The target is a DUF1493 family protein from Marixanthomonas spongiae.

Target sequence: MNMKRDTIFKKIRELIIRERWEYDFVIKESTSLQDDLKIYGDDATDFLTKFCEEFNCKPKDFKFDDYFAPEPSWTDLFRKKKKYKSFTVLDLIKAAEKGTLT

Starting minibinder sequence: MSPEEEERIRREVYRARGKVPDLIEKQLGYPPDVARVFMRQYKRFREEQGLSPEEDLRILQRLIEIIRAAN

Predicted complex (target, then binder):
Amino acid sequence: MNMKRDTIFKKIRELIIRERWEYDFVIKESTSLQDDLKIYGDDATDFLTKFCEEFNCKPKDFKFDDYFAPEPSWTDLFRKKKKYKSFTVLDLIKAAEKGTLT
Amino acid sequence: MSPEEEERIRREVYRARGKVPDLIEKQLGYPPDVARVFMRQYKRFREEQGLSPEEDLRILQRLIEIIRAAN
Repeated sequence: MNMKRDTIFKKIRELIIRERWEYDFVIKESTSLQDDLKIYGDDATDFLTKFCEEFNCKPKDFKFDDYFAPEPSWTDLFRKKKKYKSFTVLDLIKAAEKGTLT
Repeated sequence: MSPEEEERIRREVYRARGKVPDLIEKQLGYPPDVARVFMRQYKRFREEQGLSPEEDLRILQRLIEIIRAAN
């Protein structure tokens, strides 16, 4: 059964608030998980696991490290800051519509 | 508990959860990573203890009081 995109967006917004908290800005399709919501490291792993469970979505060759920083460690002192690809709420919507997280 | 009361308490929880990391950063002056780690540790504690929304809110409100009373 294919849910309407507006319903998917509403459910994703609800999941974000439930797993995290109510943010002081409006969560939009363009909202970045890492840059805006501060979801990275183990928080990103936990969130995406819950997302895939709730939306019956399966990871398929998902390049997690392209999007999300690891948990802070001594290597952050050693390594130059890396630029990450943006992963947004729209990307979550598309994954829910496809049933796969790529 | 009625669905309306449950939703009200949950919204209060979500708002309180948002205040704690903001206060850790802005009131206590810690870096954002410190606030994030604290909230992650609190989430782990909450899940391990099976806290009800009411218990969660009570702890969060107490944390907010303590942080606001600090210098």

All structures and effects on binding described here are computational predictions, not measurements.

The first mutant combines Y14M and G18R in the binder's first helix and ranks far lower than the starting sequence. Tyr14 packs against target Ile17 and Arg18 and shares a backbone hydrogen bond with Glu22, while Gly18 only grazes target Trp21 and Glu22. The mutant has no reliable pose, and the loss cannot be assigned to either replacement.

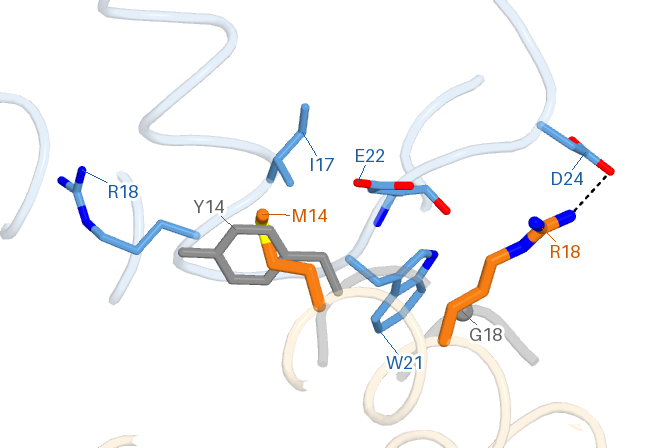
Y14M and G18R near target Ile17, Arg18, Trp21 and Glu22, with old side chains in gray, new ones in orange and target residues in blue. In every panel, a dashed line is a polar contact in that particular model; the description keeps to bonds found in a majority of the models.

R15V, also in the first helix, ranks far lower. Arg15 forms a salt bridge with target Glu22, which the short, uncharged valine cannot do, and no dependable binding mode is found.

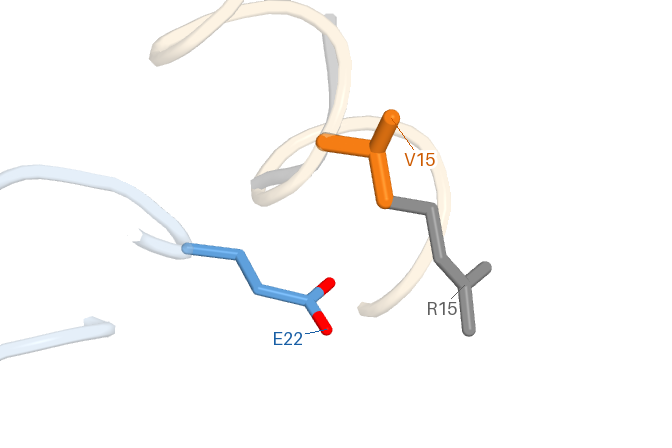
R15V, laid onto the parent's pose, with target Glu22.

With P32E in the second helix, the design ranks higher. Pro32 has no lasting contact with the target, whereas the glutamate packs against target Lys38 and forms a salt bridge with it. This added charge pair probably explains the gain, and the mutant becomes the parent sequence.

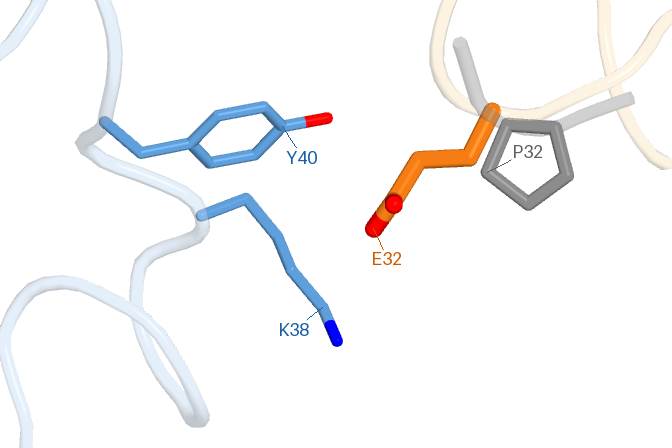
P32E with target Lys38 and Tyr40.

The second-helix mutant R40V ranks far below the new parent. Arg40 lies against target Asp42 and forms salt bridges with Asp43 and Glu71; valine hardly reaches this acidic patch. Binder Arg17 also trades its hydrogen bond to the backbone of target Arg18 for packing on Trp21.

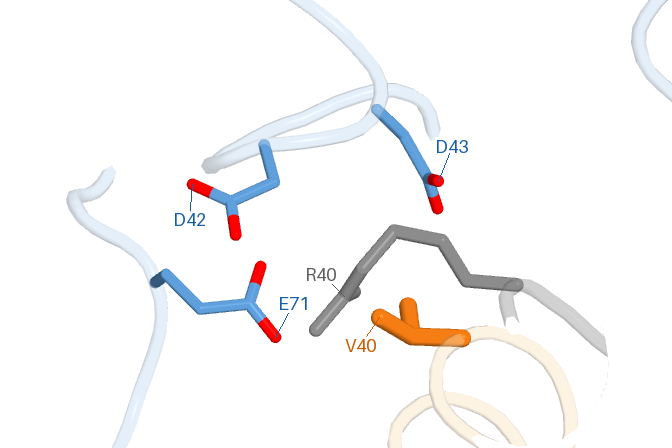
R40V with target Asp42, Asp43 and Glu71.

Reversing a first-helix charge with R17D gives a much lower rank. Arg17 donates a hydrogen bond to the backbone of target Arg18. Aspartate is shorter and cannot act as that donor, which may be why the complex is no longer modelled with confidence.

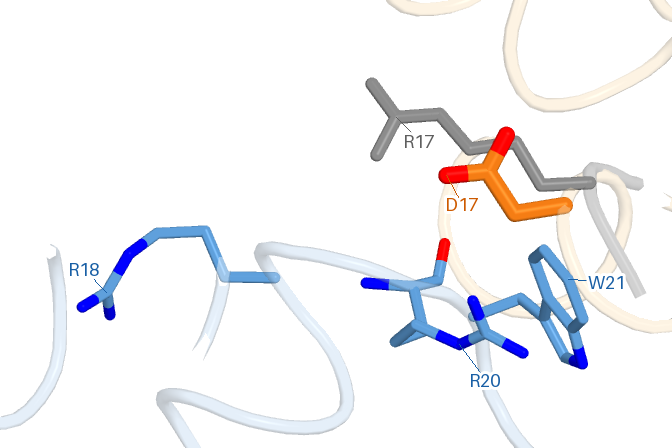
R17D, laid onto the parent's pose, with target Arg18, Arg20 and Trp21.

G18R on its own ranks lower. Where glycine scarcely meets the target, arginine packs against Trp21 and Tyr23 and hydrogen-bonds to the backbone of Glu22. Elsewhere, binder Arg15 stops packing on Glu22 and binder Glu47 nears the like-charged target Glu19, although binder Glu32 and Arg44 gain polar contacts. These mixed changes do not clearly explain the decline.

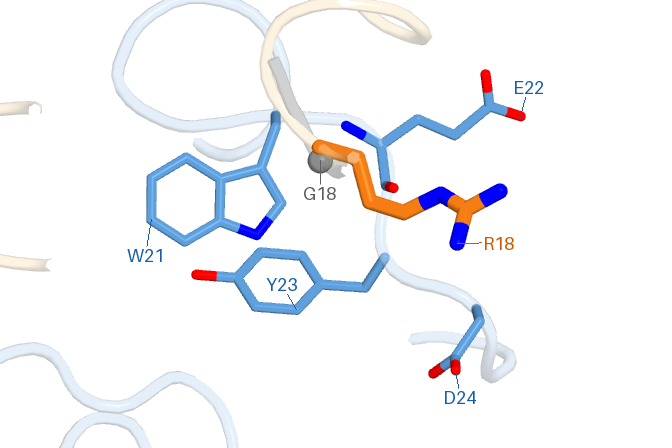
G18R with target Trp21, Glu22, Tyr23 and Asp24.

The mutant E32K ranks far lower and lacks a trustworthy pose. It removes the salt bridge to target Lys38 and sets a positive charge beside that lysine. Because the uncharged proline was tolerated here, repulsion is a likelier cause than the lost bridge alone.

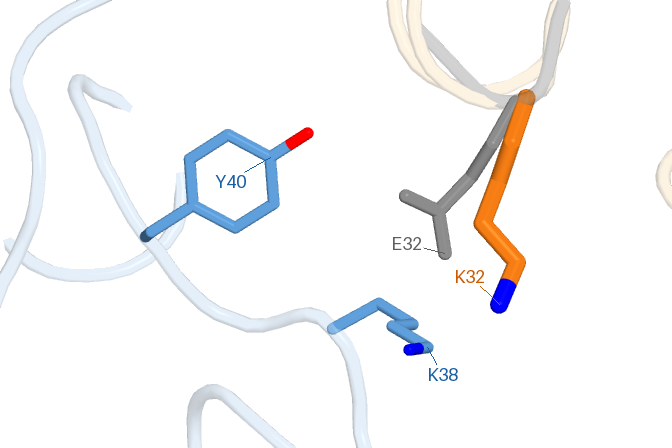
E32K, laid onto the parent's pose, with target Lys38 and Tyr40.

E32D leaves the rank essentially unchanged. The shorter aspartate gives up the packing against target Lys38 but keeps the salt bridge, suggesting that charge matters more than length at this position. The parent sequence retains Glu32.

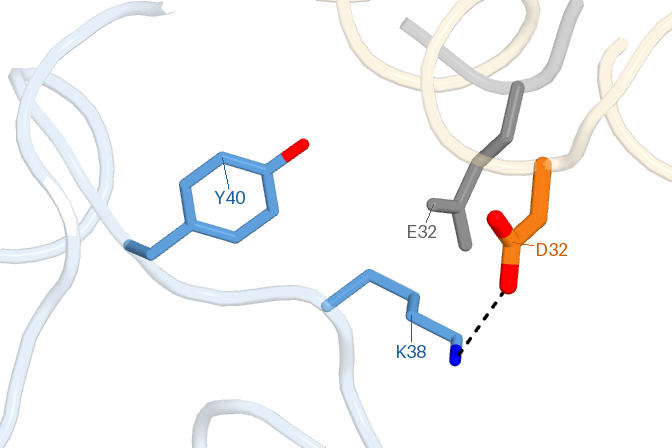
E32D with target Lys38 and Tyr40.

A higher rank follows from R40L. Leucine loses the salt bridges to target Asp43 and Glu71 but still packs on Asp42, while binder Arg44 gains a salt bridge to Asp46 and binder Arg17 settles against Trp21. A positive charge at position 40 thus appears dispensable. Leucine may outdo valine because it reaches farther and, lacking a branch at the beta carbon, suits a helix better. This mutant is the new parent sequence.

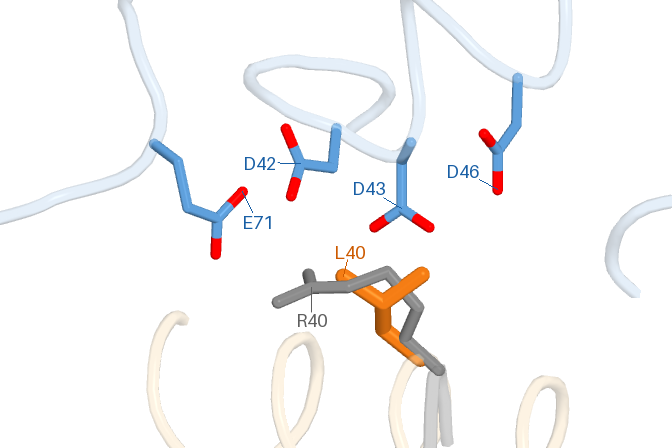
R40L with target Asp42, Asp43, Asp46 and Glu71.

R44S, one turn along the second helix, ranks far lower. Serine cannot replace the salt bridge from Arg44 to target Asp46, and the pose becomes uncertain. With position 40 now neutral, the binder may depend on Arg44 to engage the acidic patch.

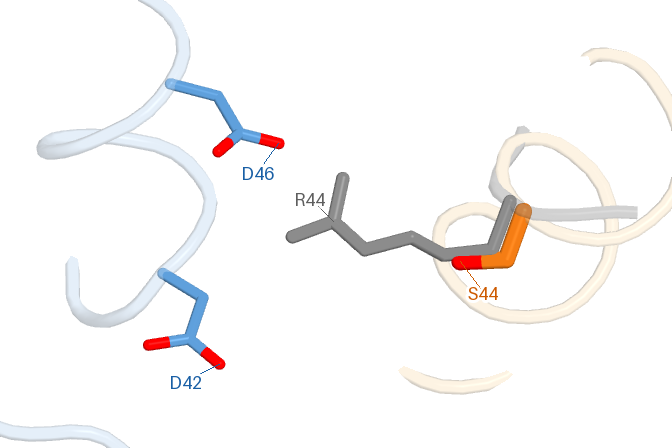
R44S, laid onto the parent's pose, with target Asp42 and Asp46.

The R15K mutant ranks about level with the parent. Lysine packs against target Glu22 just as arginine does in this background, so either long, basic side chain seems to serve. Arg15 is kept.

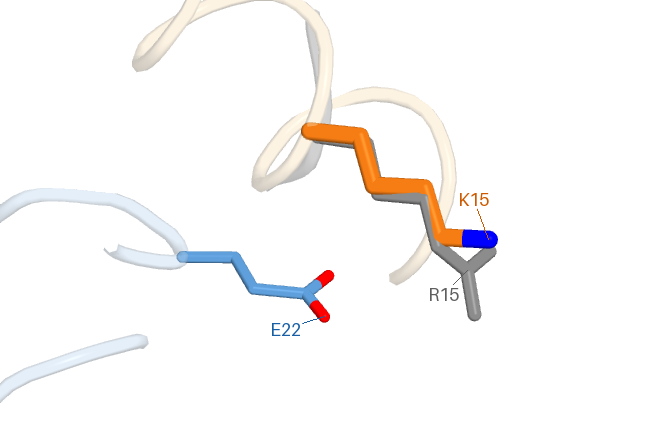
R15K with target Glu22.

For Y14W, the rank is far lower. Like tyrosine, tryptophan packs on target Ile17 and Arg18 and keeps the backbone hydrogen bond with Glu22. The contacts therefore do not account for the drop, though the larger ring may fit less well.

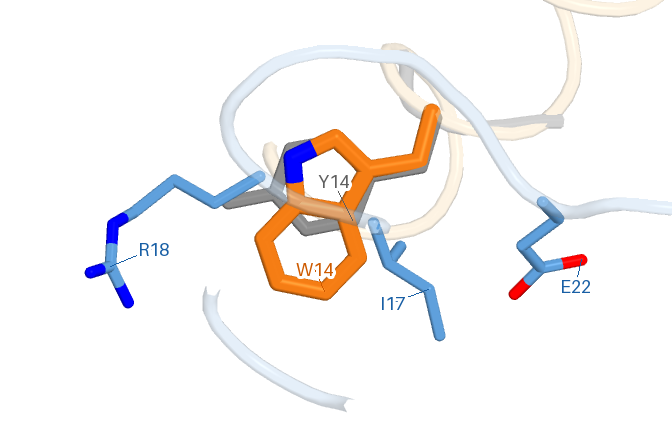
Y14W with target Ile17, Arg18 and Glu22.

R17S also ranks much lower, with no credible pose. In the parent, Arg17 both hydrogen-bonds to the backbone of target Arg18 and packs on Trp21. Serine adds no negative charge, so the loss with both serine and aspartate points to a need for arginine's reach and hydrogen-bonding tip.

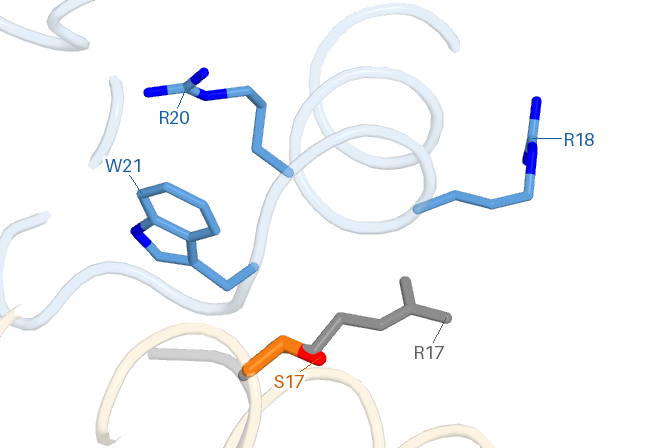
R17S, laid onto the parent's pose, with target Arg18, Arg20 and Trp21.

In the second helix, R36F ranks far lower. Arg36 hydrogen-bonds to the side chain and backbone of target Tyr40, packs on Tyr40 and Asp43, and forms salt bridges with Asp43 and Glu71. Phenylalanine packs on target Lys38, Tyr40, Asp43 and Pro72 but makes none of the polar bonds. Binder Arg15 and Arg17 lose contacts too, and Arg44 switches from target Asp46 to Asp42. Packing alone seems a poor substitute for this polar network.

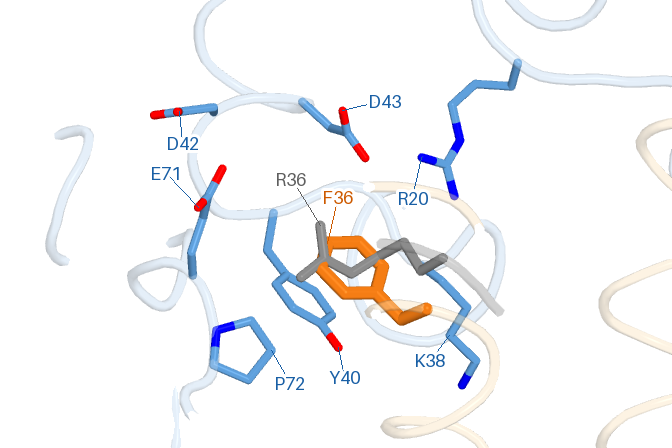
R36F with target Lys38, Tyr40, Asp43, Glu71 and Pro72.

The neighbouring turn's M39E places the design far lower. Met39 packs against target Trp21, and with glutamate no convincing complex is predicted. A charged carboxylate is probably costly to shield from water against the indole ring, where methionine offers a flexible, nonpolar surface.

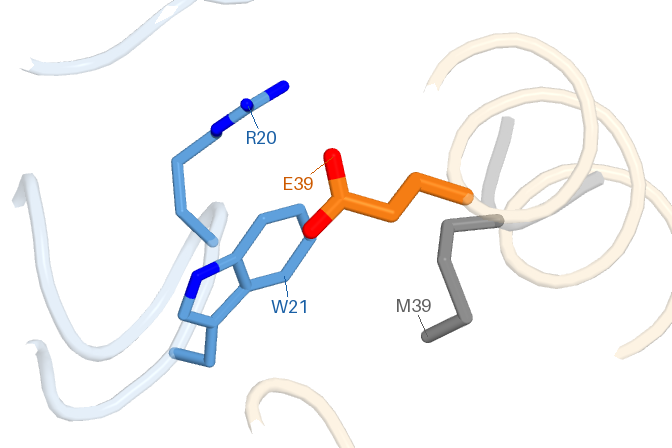
M39E, laid onto the parent's pose, with target Arg20 and Trp21.

R15H ranks well below the parent, a large drop. Histidine only brushes target Glu22, against which arginine packs. Together with the valine and lysine mutants, this suggests that position 15 needs length, positive charge or both.

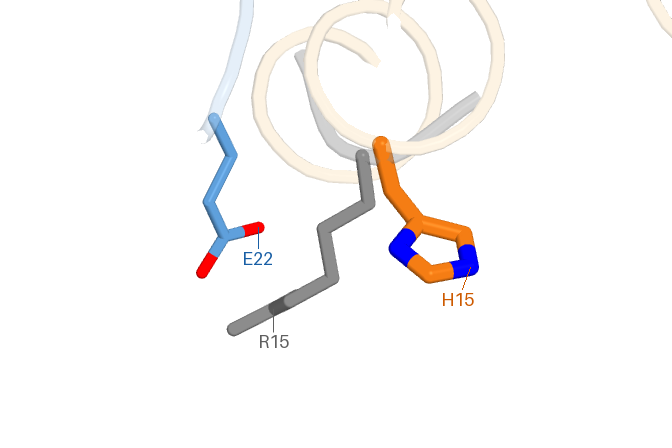
R15H with target Glu22.

The double mutant P21Y and L40R ranks higher and becomes the parent sequence. In the first helix, Tyr21 packs on target Trp21 as proline did, but offers an aromatic face. The restored Arg40 packs on target Asp42 and Asp43 and forms salt bridges with both and with Glu71. Binder Glu32 gains packing and a hydrogen bond with target Tyr40, while binder Asp33 nears the like-charged Glu71 and binder Lys43 loses a salt bridge to Asp46.

The share of each replacement in this step is unknown. However, the mutant differs only by P21Y from the earlier, lower-ranking P32E parent, so tyrosine appears helpful when Arg40 is present.

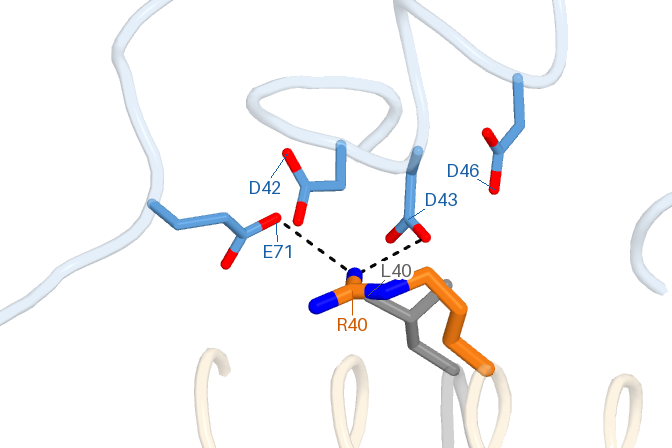
L40R with target Asp42, Asp43, Asp46 and Glu71.

Against this parent, R40I ranks far lower. Isoleucine packs only on target Asp43 and forms none of arginine's salt bridges, and binder Glu32 loses its hold on target Tyr40. Since leucine did well in an earlier background, lost charge is unlikely to be the whole explanation. Isoleucine shares valine's beta branch, which may suit this helical site poorly.

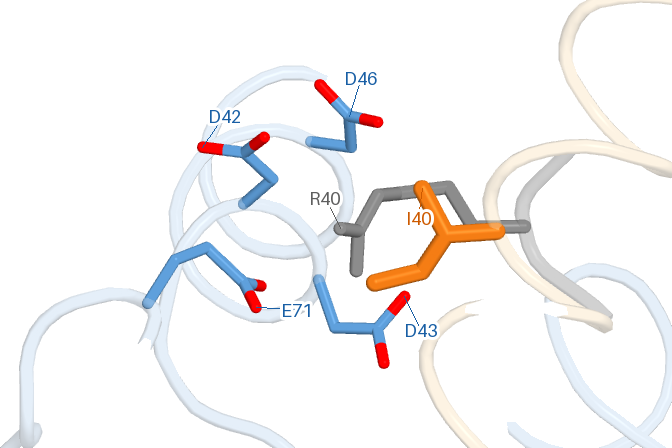
R40I with target Asp42, Asp43, Asp46 and Glu71.

Combining G18K and D33A yields about the same rank. Unlike glycine, Lys18 packs on target Trp21 and Asp24 and forms a salt bridge with Asp24. Ala33 still packs on target Pro72, shedding both the aspartate's hydrogen bond to Tyr40 and its unfavorable proximity to Glu71. Binder Glu32 loses its salt bridge to target Lys38, and binder Arg36 its hydrogen bond to the Tyr40 backbone. Gains and losses may cancel, and neither replacement is carried forward.

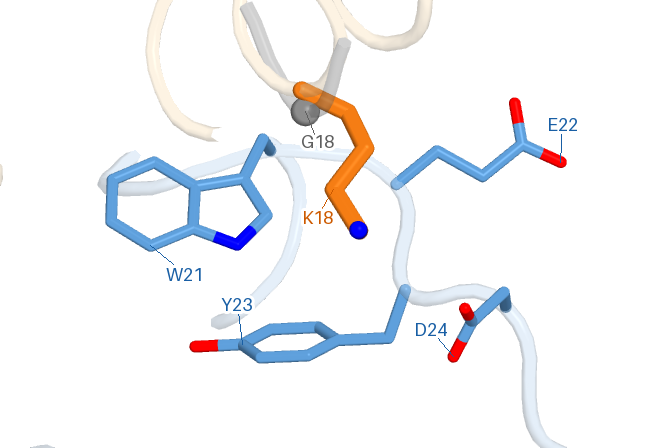
G18K with target Trp21, Glu22, Tyr23 and Asp24.

The best design overall carries P21Y and P32E, with Arg40 as in the starting sequence. It ranks far higher than the start, and its interface is predicted with confidence.

Final sequence: MSPEEEERIRREVYRARGKVYDLIEKQLGYPEDVARVFMRQYKRFREEQGLSPEEDLRILQRLIEIIRAAN

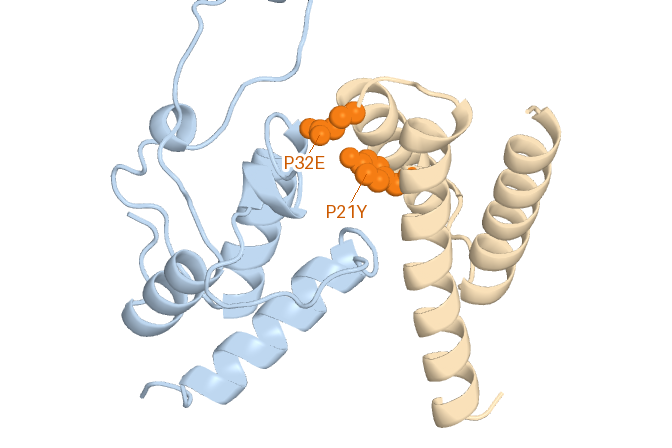
The final complex, with the target in pale blue, the binder in pale orange and side chains that differ from the start as orange spheres.

Against this target, the predictions favor a first helix with tyrosine at position 14 to pack on target Ile17 and Arg18, arginine or lysine at 15 facing Glu22, and arginine at 17 to reach the Arg18 backbone. Target Trp21 is best met by nonpolar or aromatic surfaces, here binder Tyr21 and Met39. Larger side chains at binder position 18 show no benefit over glycine.

On the second helix, they favor an acidic residue at 32 opposite target Lys38, arginine at 36 to link Tyr40, Asp43 and Glu71, and arginine at 44 for Asp46. Position 40 takes arginine or leucine against Asp42, although leucine is untested alongside binder Tyr21. The binder replacements predicted to be harmful, and so best avoided, are tryptophan at 14, valine or histidine at 15, short side chains at 17 or 44, arginine at 18, a positive charge at 32, phenylalanine at 36, a negative charge at 39 and beta-branched residues at 40.